We start with an antibody Fv that sits against the helices and a connecting loop of a four-helix bundle protein from the Parcubacteria group. Every structure and outcome here is a computed prediction, and none has been tested at the bench.

The target reads: MRKLYIYVYTIGNKLPKRDKLGIHNYIEKEFLQAFSFLINASLEPKSEKVTSVKKARLQIETLKQLFRTEYEIKVITEKAYLNIELKLQEISKMTNGWLKYLQTQNPLNQN

The starting design reads: VH: EVQLVESGGGLIQPGGSLRLSCVVSGFNLSYFEMSWIRQAPGKGLEWVSVIAPAGITLYADSVKGRFTISRDSSQNTLYLQMNSLRAEDTAVYYCARFFNIPLAWGQGTLVTVSS VL: DIQMTQSPSPLSASVGDRVTITCQASQDISNDLNWYQQKPGKAPKLLIHDASSLQAGVPSRFSGSGSGTDFTFTISSLQPEDIATYYCQQDYRSRVTFGGGTKVEIK

In silico complex, binder last:
């Protein structure tokens, strides 16, 4: 997460003002929200971690769609998009794996 | 079978550095919170650090700024980089997986900080 | 931090005795409490997880109870091989904490 955010932030510095303050700024905010949910999961009680990890997973899927849109409107290169997508897939696998094992250990989230 | 094996301990002078390794088998460490715990000779158990999936890290106040937890998912290995070592860092260091059954501990690696 | 206060320390008992160790958390930790046995020169061995769940392969003379802030670990009939230090540990938060330990000795 942290390394990918730095990469995305660095891309923003090279964008025209319209794109940096438009879609890319929105993407950066959504990225920080996903990061914040994962931080909360690390700080929260064991029984409450599932909720924060679920929210992070939803934000990660949202980010995949937003980066695809950013690529389709030609704000970022295909190379940048494929690199970001590869990293998001890795983060998604880790987050899904974490959620799977948390749910087997937390009966309060069986609703 | 779940197995955790620590290495990299030894005798070091104050101010020196060591990197501890924990090779994990029987599970993918990338999906779990992974922890370092230490035990000074004749003393109780003390939490040192944890790394969560997606790379969130937490540290005990006594080691913040000196120790860095990390992992290599391709080698299924957990690391603890220890810098600016002090005599009070002398302990057996364990890697552990908590929060998920089965809970697992390594056998530990001894770090001795002495002039 | 969640402080874990463990008593008694140390503890002496005879073979066959019922041994009771208590652990108090500084805040409600639900049932997120584990009990470990540690013998000299060895890593801690999990006996009880989630306050009362016996780990596979652990003898039935070991048991745990409690929730919230007050927890109890019991050896129903002390055996010579049970000489060890016992620790409680909360895993309610990622910053886990341990009790001070109870060294169990045969008198």
């Amino acid at each position: 997460m942290r390394k990918l955010y730095i990469y995305v932030y660095t891309i923003g510095n090279k964008l025209p003002k319209r794109d940096k303050l438009g879609i890319h700024n929105y993407i950066e905010k959504e990225f920080l929200q996903a990061f914040s949910f994962l931080i909360n999961a690390s700080l929260e009680p064991k029984s409450e971690k599932v909720t924060s990890v679920k929210k992070a997973r939803l934000q990660i899927e949202t980010l995949k769609q937003l980066f695809r849109t950013e690529y389709e409107i030609k704000v970022i290169t295909e190379k940048a998009y494929l690199n970001i997508e590869l990293k998001l897939q890795e983060i998604s696998k880790m987050t899904n794996g974490w959620l799977k094992y948390l749910q087997t250990q937390n009966p309060l989230n069986q609703n | 079978e779940v197995q955790l094996v620590e290495s990299g301990g030894g005798l070091i002078q104050p101010g020196g550095s060591l990197r501890l390794s924990c090779v994990v088998s029987g599970f993918n460490l990338s999906y779990f919170e992974m922890s370092w715990i230490r035990q000074a000779p004749g003393k109780g158990l003390e939490w040192v650090s944890v790394i969560a999936p997606a790379g969130i890290t937490l540290y005990a106040d006594s080691v913040k700024g000196r120790f860095t937890i990390s992992r290599d998912s391709s080698q299924n290995t957990l690391y603890l980089q220890m810098n600016s070592l002090r005599a009070e860092d002398t302990a057996v260091y364990y890697c552990a997986r908590f929060f998920n059954i089965p809970l697992a501990w390594g056998q530990g690696t001894l770090v001795t900080v002495s002039s | 931090d969640i402080q874990m206060t463990q008593s008694p320390s140390p503890l002496s008992a005879s073979v066959g005795d019922r041994v009771t160790i208590t652990c108090q958390a500084s805040q409600d930790i639900s049932n997120d409490l584990n009990w470990y046995q540690q013998k000299p020169g060895k890593a801690p061995k999990l006996l009880i997880h989630d306050a009362s769940s016996l780990q596979a392969g652990v003898p039935s003379r070991f048991s745990g109870s409690g929730s919230g802030t007050d927890f109890t670990f019991t050896i129903s009939s002390l055996q010579p091989e049970d000489i060890a230090t016992y620790y409680c540990q909360q895993d309610y938060r990622s910053r886990v904490t341990f009790g001070g330990g109870t060294k169990v000795e045969i008198k």

Numbering runs sequentially along each chain, without following an antibody scheme. The heavy chain covers a largely hydrophobic patch, with Tyr31, Pro53 and Ile56 spread over a surface that includes the target's Phe35, Leu38, Met94, Trp98 and Tyr101. The light chain meets the loop, where its Asp32, Asp50 and Asp91 form salt bridges with the target's Lys46.

We begin with heavy-chain I101L and light-chain S94K, which make a far poorer predicted binder than the starting design, our incumbent. Heavy-chain Ile101 hydrogen-bonds through its backbone to the target's Gln105, and light-chain Ser94 hydrogen-bonds to the target's Lys49 and Ser42 backbone. The variant has no reliable pose. A lysine beside Lys49 may be repelled, but we cannot separate the edits.

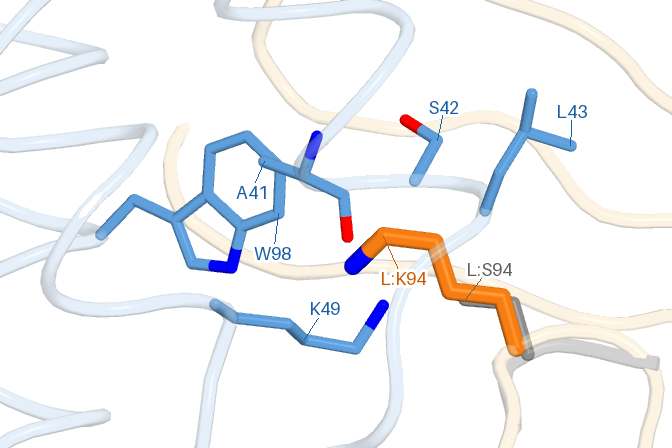
Light-chain S94K, overlaid on the earlier pose near target Ser42 and Lys49, with the old side chain gray, the new one orange and target residues blue. The close-ups each come from a single predicted structure, whose polar contacts are dashed; a bond that most other predictions lack is treated as absent in the text.

Next come heavy-chain P53R and I56K, and the short version is likely much worse binding. In CDR-H2, Pro53 rests on the target's Met94 and Trp98, while Ile56 covers its Phe35, Leu38, Ile39 and Ser42. The model cannot place this variant with confidence, plausibly because burying charges on so greasy a surface is costly.

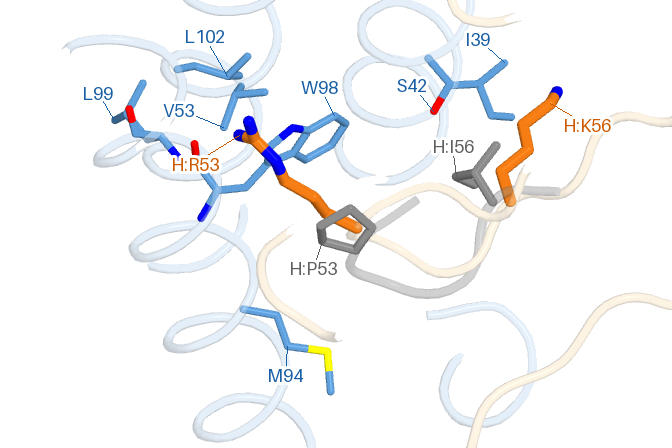
Heavy-chain P53R and I56K, overlaid on the earlier pose near target Ile39, Ser42, Met94 and Trp98.

With heavy-chain E33K, the predicted outcome for target engagement is a large loss. Glu33, in CDR-H1, forms a salt bridge with the target's Lys49 and lies against Trp98. Reversing the charge would put like charges together, and no dependable pose emerges.

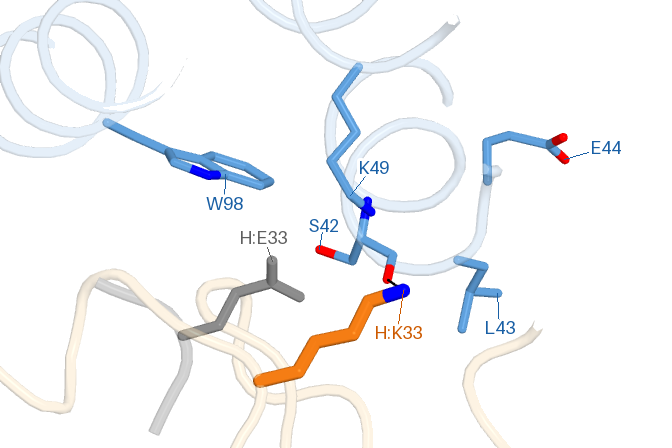
Heavy-chain E33K with target Lys49 and Trp98.

Upon heavy-chain E33F, the complex is expected to form far less readily. A ring might seem a good partner for the target's Trp98, yet the placement is again uncertain. Both replacements remove the acid and take up more room, so charge, fit or both may matter.

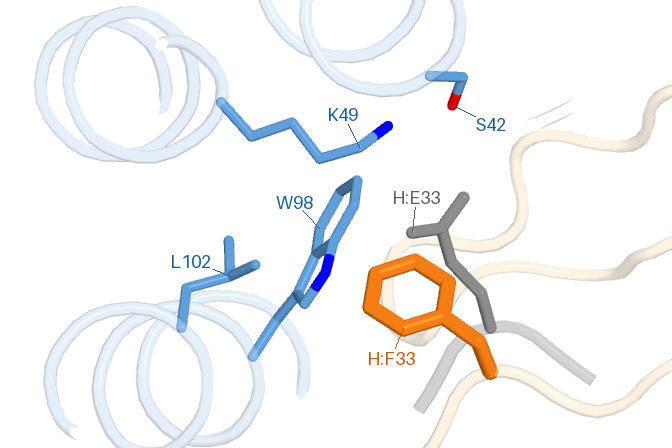
Heavy-chain E33F, overlaid on the earlier pose near target Lys49 and Trp98.

As far as predicted binding goes, heavy-chain I56Y with L58T is detrimental. Tyr56 touches the target's Ser42 and Leu43 but gives up Phe35, Leu38 and Ile39, and Thr58 loses the hold that Leu58 has on Leu43. Heavy-chain Ala54 picks up the target's Leu38, while Glu33 slips off Trp98. The aliphatic pair seems to cover this patch better.

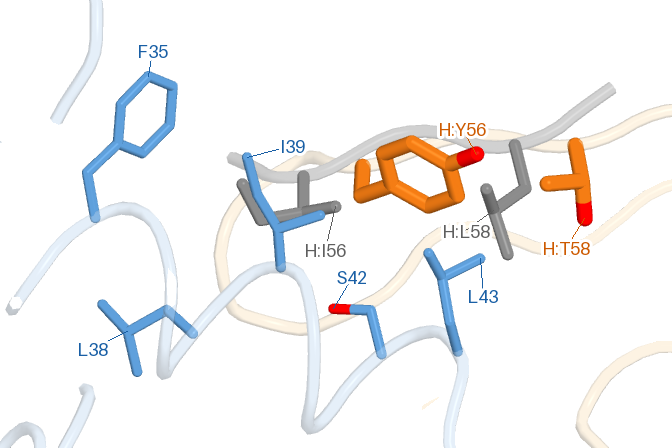
Heavy-chain I56Y and L58T with target Phe35, Leu38, Ile39, Ser42 and Leu43.

In the presence of heavy-chain Y31L and light-chain Y92R, modelled binding appears greatly diminished. Heavy-chain Tyr31 lies across the target's Lys93, Met94, Gly97 and Tyr101. Light-chain Tyr92 leans on the target's Pro45 and makes a backbone hydrogen bond with Lys46. With both rings gone there is no trustworthy pose, and either lost packing or a positive charge near Lys46 could be responsible.

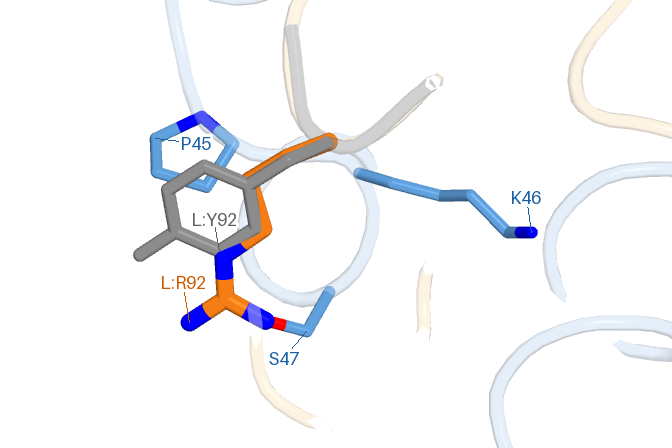
Light-chain Y92R, overlaid on the earlier pose near target Pro45 and Lys46.

Relative to the incumbent, heavy-chain A52V makes a better predicted binder. Ala52 touches only the target's Trp98, whereas valine also reaches Ser42, and nearby heavy-chain Ala54 settles against the target's Leu38. The extra methyl groups probably fill a small gap. This variant becomes the incumbent.

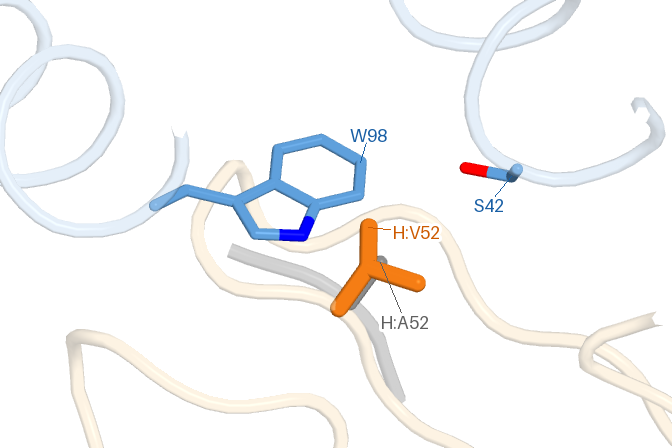
Heavy-chain A52V with target Ser42 and Trp98.

For heavy-chain N100K, the short version is likely no change in binding. Asn100, in CDR-H3, hydrogen-bonds to the backbone of the target's Tyr101 and touches Gln105. Lysine lies against Tyr101 instead, and heavy-chain Glu33 gains a hydrogen bond to the target's Trp98. The exchanges may simply cancel, and we keep Asn100.

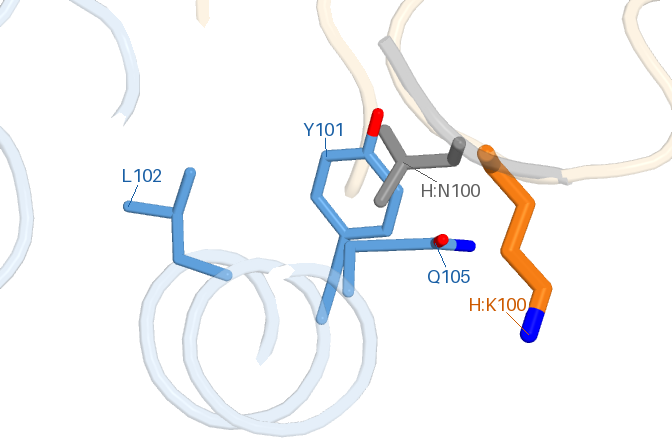
Heavy-chain N100K with target Tyr101 and Gln105.

With heavy-chain V52I, the computed outcome for engagement is a loss. Isoleucine still meets the target's Ser42 and Trp98, but heavy-chain Ala54 comes off the target's Leu38, and heavy-chain Ile56 comes off Ser42. One more carbon seems to prop the loop away, so valine stays.

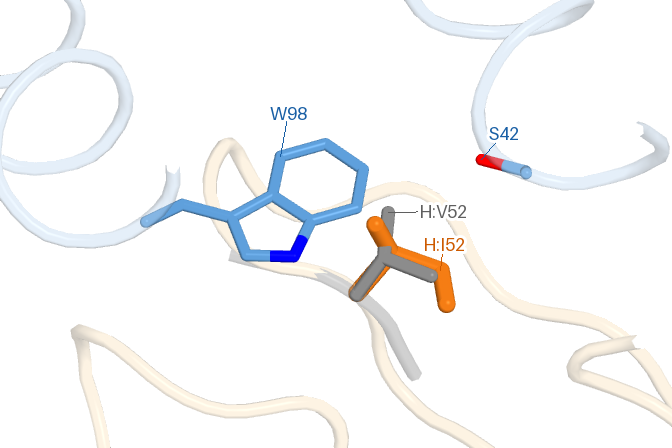
Heavy-chain V52I with target Ser42 and Trp98.

Upon heavy-chain S30G and light-chain S53K, the complex is predicted to form more readily. Heavy-chain position 30 only grazes the target's Met94 before and after, and light-chain position 53 has no lasting contact either way. Arg71, in the heavy-chain framework, now rests against Met94. Glycine may let the neighboring loop adjust, but the contacts explain little. Both edits join the incumbent.

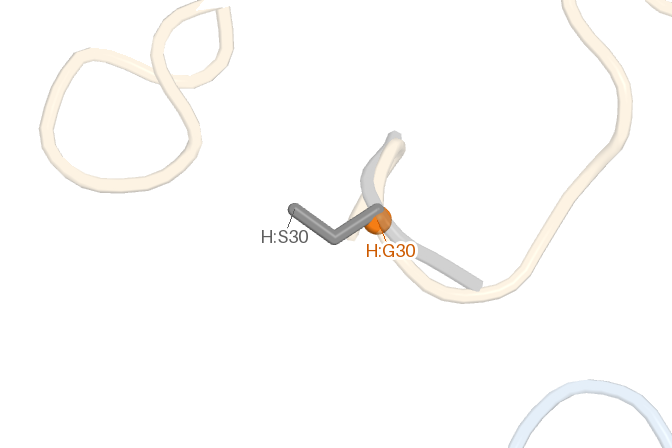
Heavy-chain S30G, with no target residue close enough to be drawn.

For predicted binding, heavy-chain L103Q with light-chain D32N is beneficial. Heavy-chain position 103 makes no consistent target contact with either residue. Light-chain Asn32 hydrogen-bonds to the target's Lys46 in place of a salt bridge, and heavy-chain Glu33 loses its salt bridge to Lys49. Those changes do not account for the gain, though a neutral amide might ease crowding among the acids around Lys46. We carry both edits forward without crediting either alone.

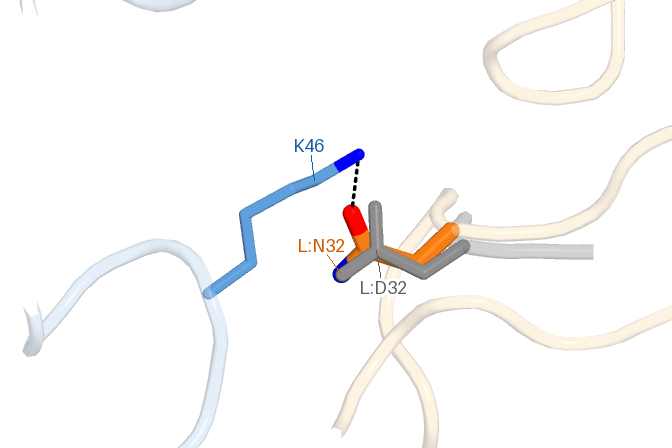
Light-chain D32N with target Lys46.

In the presence of light-chain D91F, modelled binding appears diminished. Asp91, in CDR-L3, pairs its charge with the target's Lys46. Phenylalanine merely lies against that lysine, and light-chain Asn32 loses its hydrogen bond to it as well. Nonpolar contact seems a poor substitute for this polar network, so Asp91 stays.

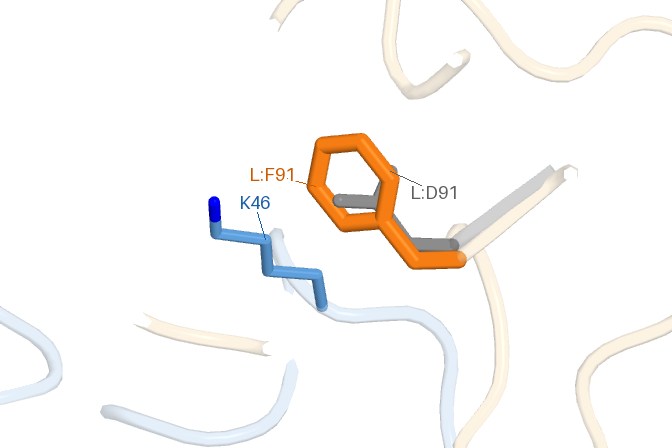
Light-chain D91F with target Lys46.

Compared with the incumbent, heavy-chain Y31H with light-chain D91I makes a poorer predicted binder. The smaller histidine keeps the target's Gly97 and Tyr101 but lets go of Met94. Light-chain Ile91 scarcely reaches the target's Lys46, and the hydrogen bond from light-chain Asn32 again disappears. This echoes D91F, although the histidine may share the blame.

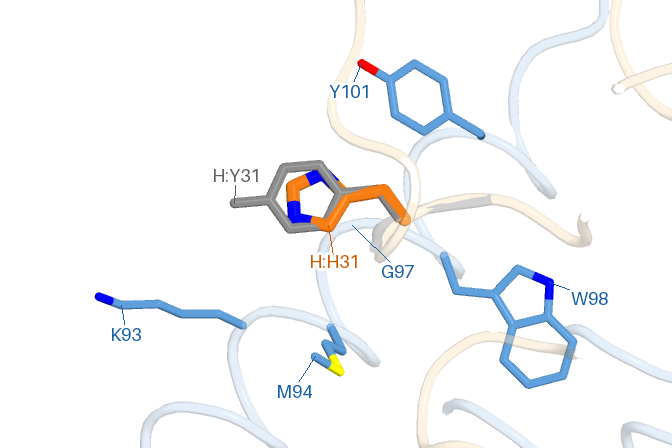
Heavy-chain Y31H with target Met94, Gly97 and Tyr101.

For heavy-chain P53Y and F99Y, the short version is likely much worse binding. Pro53 nestles against the target's Met94 and Trp98, while Phe99 only brushes Gln105. The model finds no convincing pose. As with arginine at position 53, a large side chain may not fit, or the loop may need proline's rigidity, but neither replacement is tested alone.

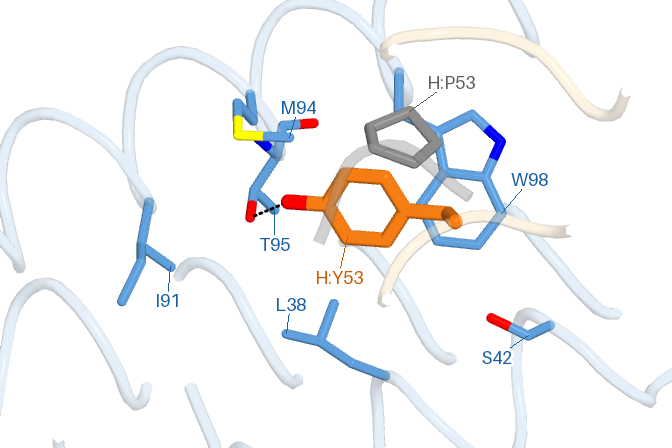
Heavy-chain P53Y with target Leu38, Met94 and Trp98.

With heavy-chain V52A and N100G, the expected outcome for engagement is a loss. Alanine touches the target's Trp98, as valine does in this incumbent, but with less bulk. Glycine gives up the hydrogen bond to the target's Tyr101 backbone and only skims Tyr101 and Gln105. Heavy-chain Glu33 regains its salt bridge with the target's Lys49, and heavy-chain Phe99 reaches Lys46, apparently without making up the difference. The result fits the earlier preference for valine, though glycine may contribute.

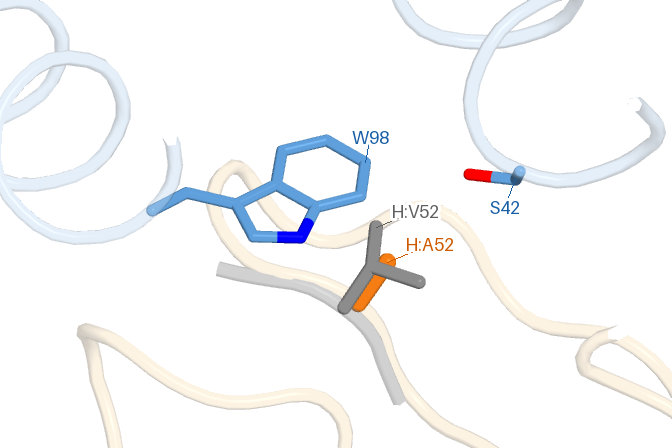
Heavy-chain V52A with target Ser42 and Trp98.

The best design overall therefore carries heavy-chain S30G, A52V and L103Q with light-chain D32N and S53K. It is predicted to bind far better than the starting design, and its interface is modelled with confidence.

Its sequence reads: VH: EVQLVESGGGLIQPGGSLRLSCVVSGFNLGYFEMSWIRQAPGKGLEWVSVIVPAGITLYADSVKGRFTISRDSSQNTLYLQMNSLRAEDTAVYYCARFFNIPQAWGQGTLVTVSS VL: DIQMTQSPSPLSASVGDRVTITCQASQDISNNLNWYQQKPGKAPKLLIHDASKLQAGVPSRFSGSGSGTDFTFTISSLQPEDIATYYCQQDYRSRVTFGGGTKVEIK

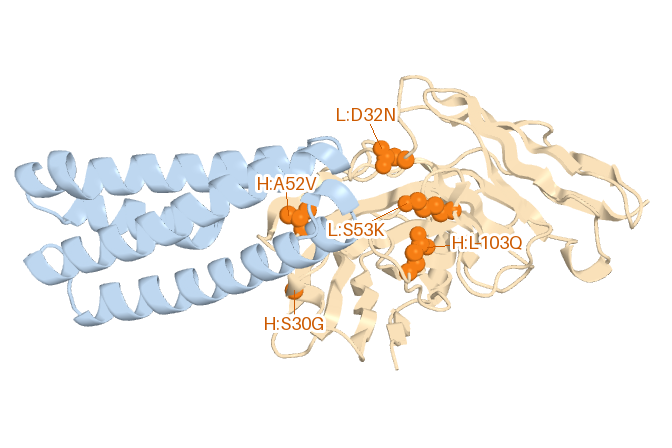
The final complex, with the target pale blue, the binder pale orange and side chains that differ from the start as orange spheres.

So what does this target want? On its hydrophobic face, the predictions favor a close fit from the heavy chain: Tyr31 across the target's Met94, Gly97 and Tyr101, compact Pro53 on Met94 and Trp98, and aliphatic Ile56 and Leu58 along the stretch from Phe35 to Leu43. Heavy-chain position 52 does best with valine, with alanine apparently too small and isoleucine too large. Heavy-chain Glu33 is favored over lysine or phenylalanine beside the target's Trp98, even though its salt bridge is absent from the final model, and position 100 accepts asparagine or lysine.

Around the target's Lys46, the predictions favor polar partners from the light chain: acids at 50 and 91, with an amide accepted at 32. Light-chain Tyr92, Arg93 and Ser94 hold the neighboring backbone through hydrogen bonds, and Ser94 also reaches the target's Lys49. The predictions argue against nonpolar replacements for light-chain Asp91 and, with less certainty where edits come in pairs, against positive charges facing the target's lysines and against charged or bulky replacements in CDR-H2.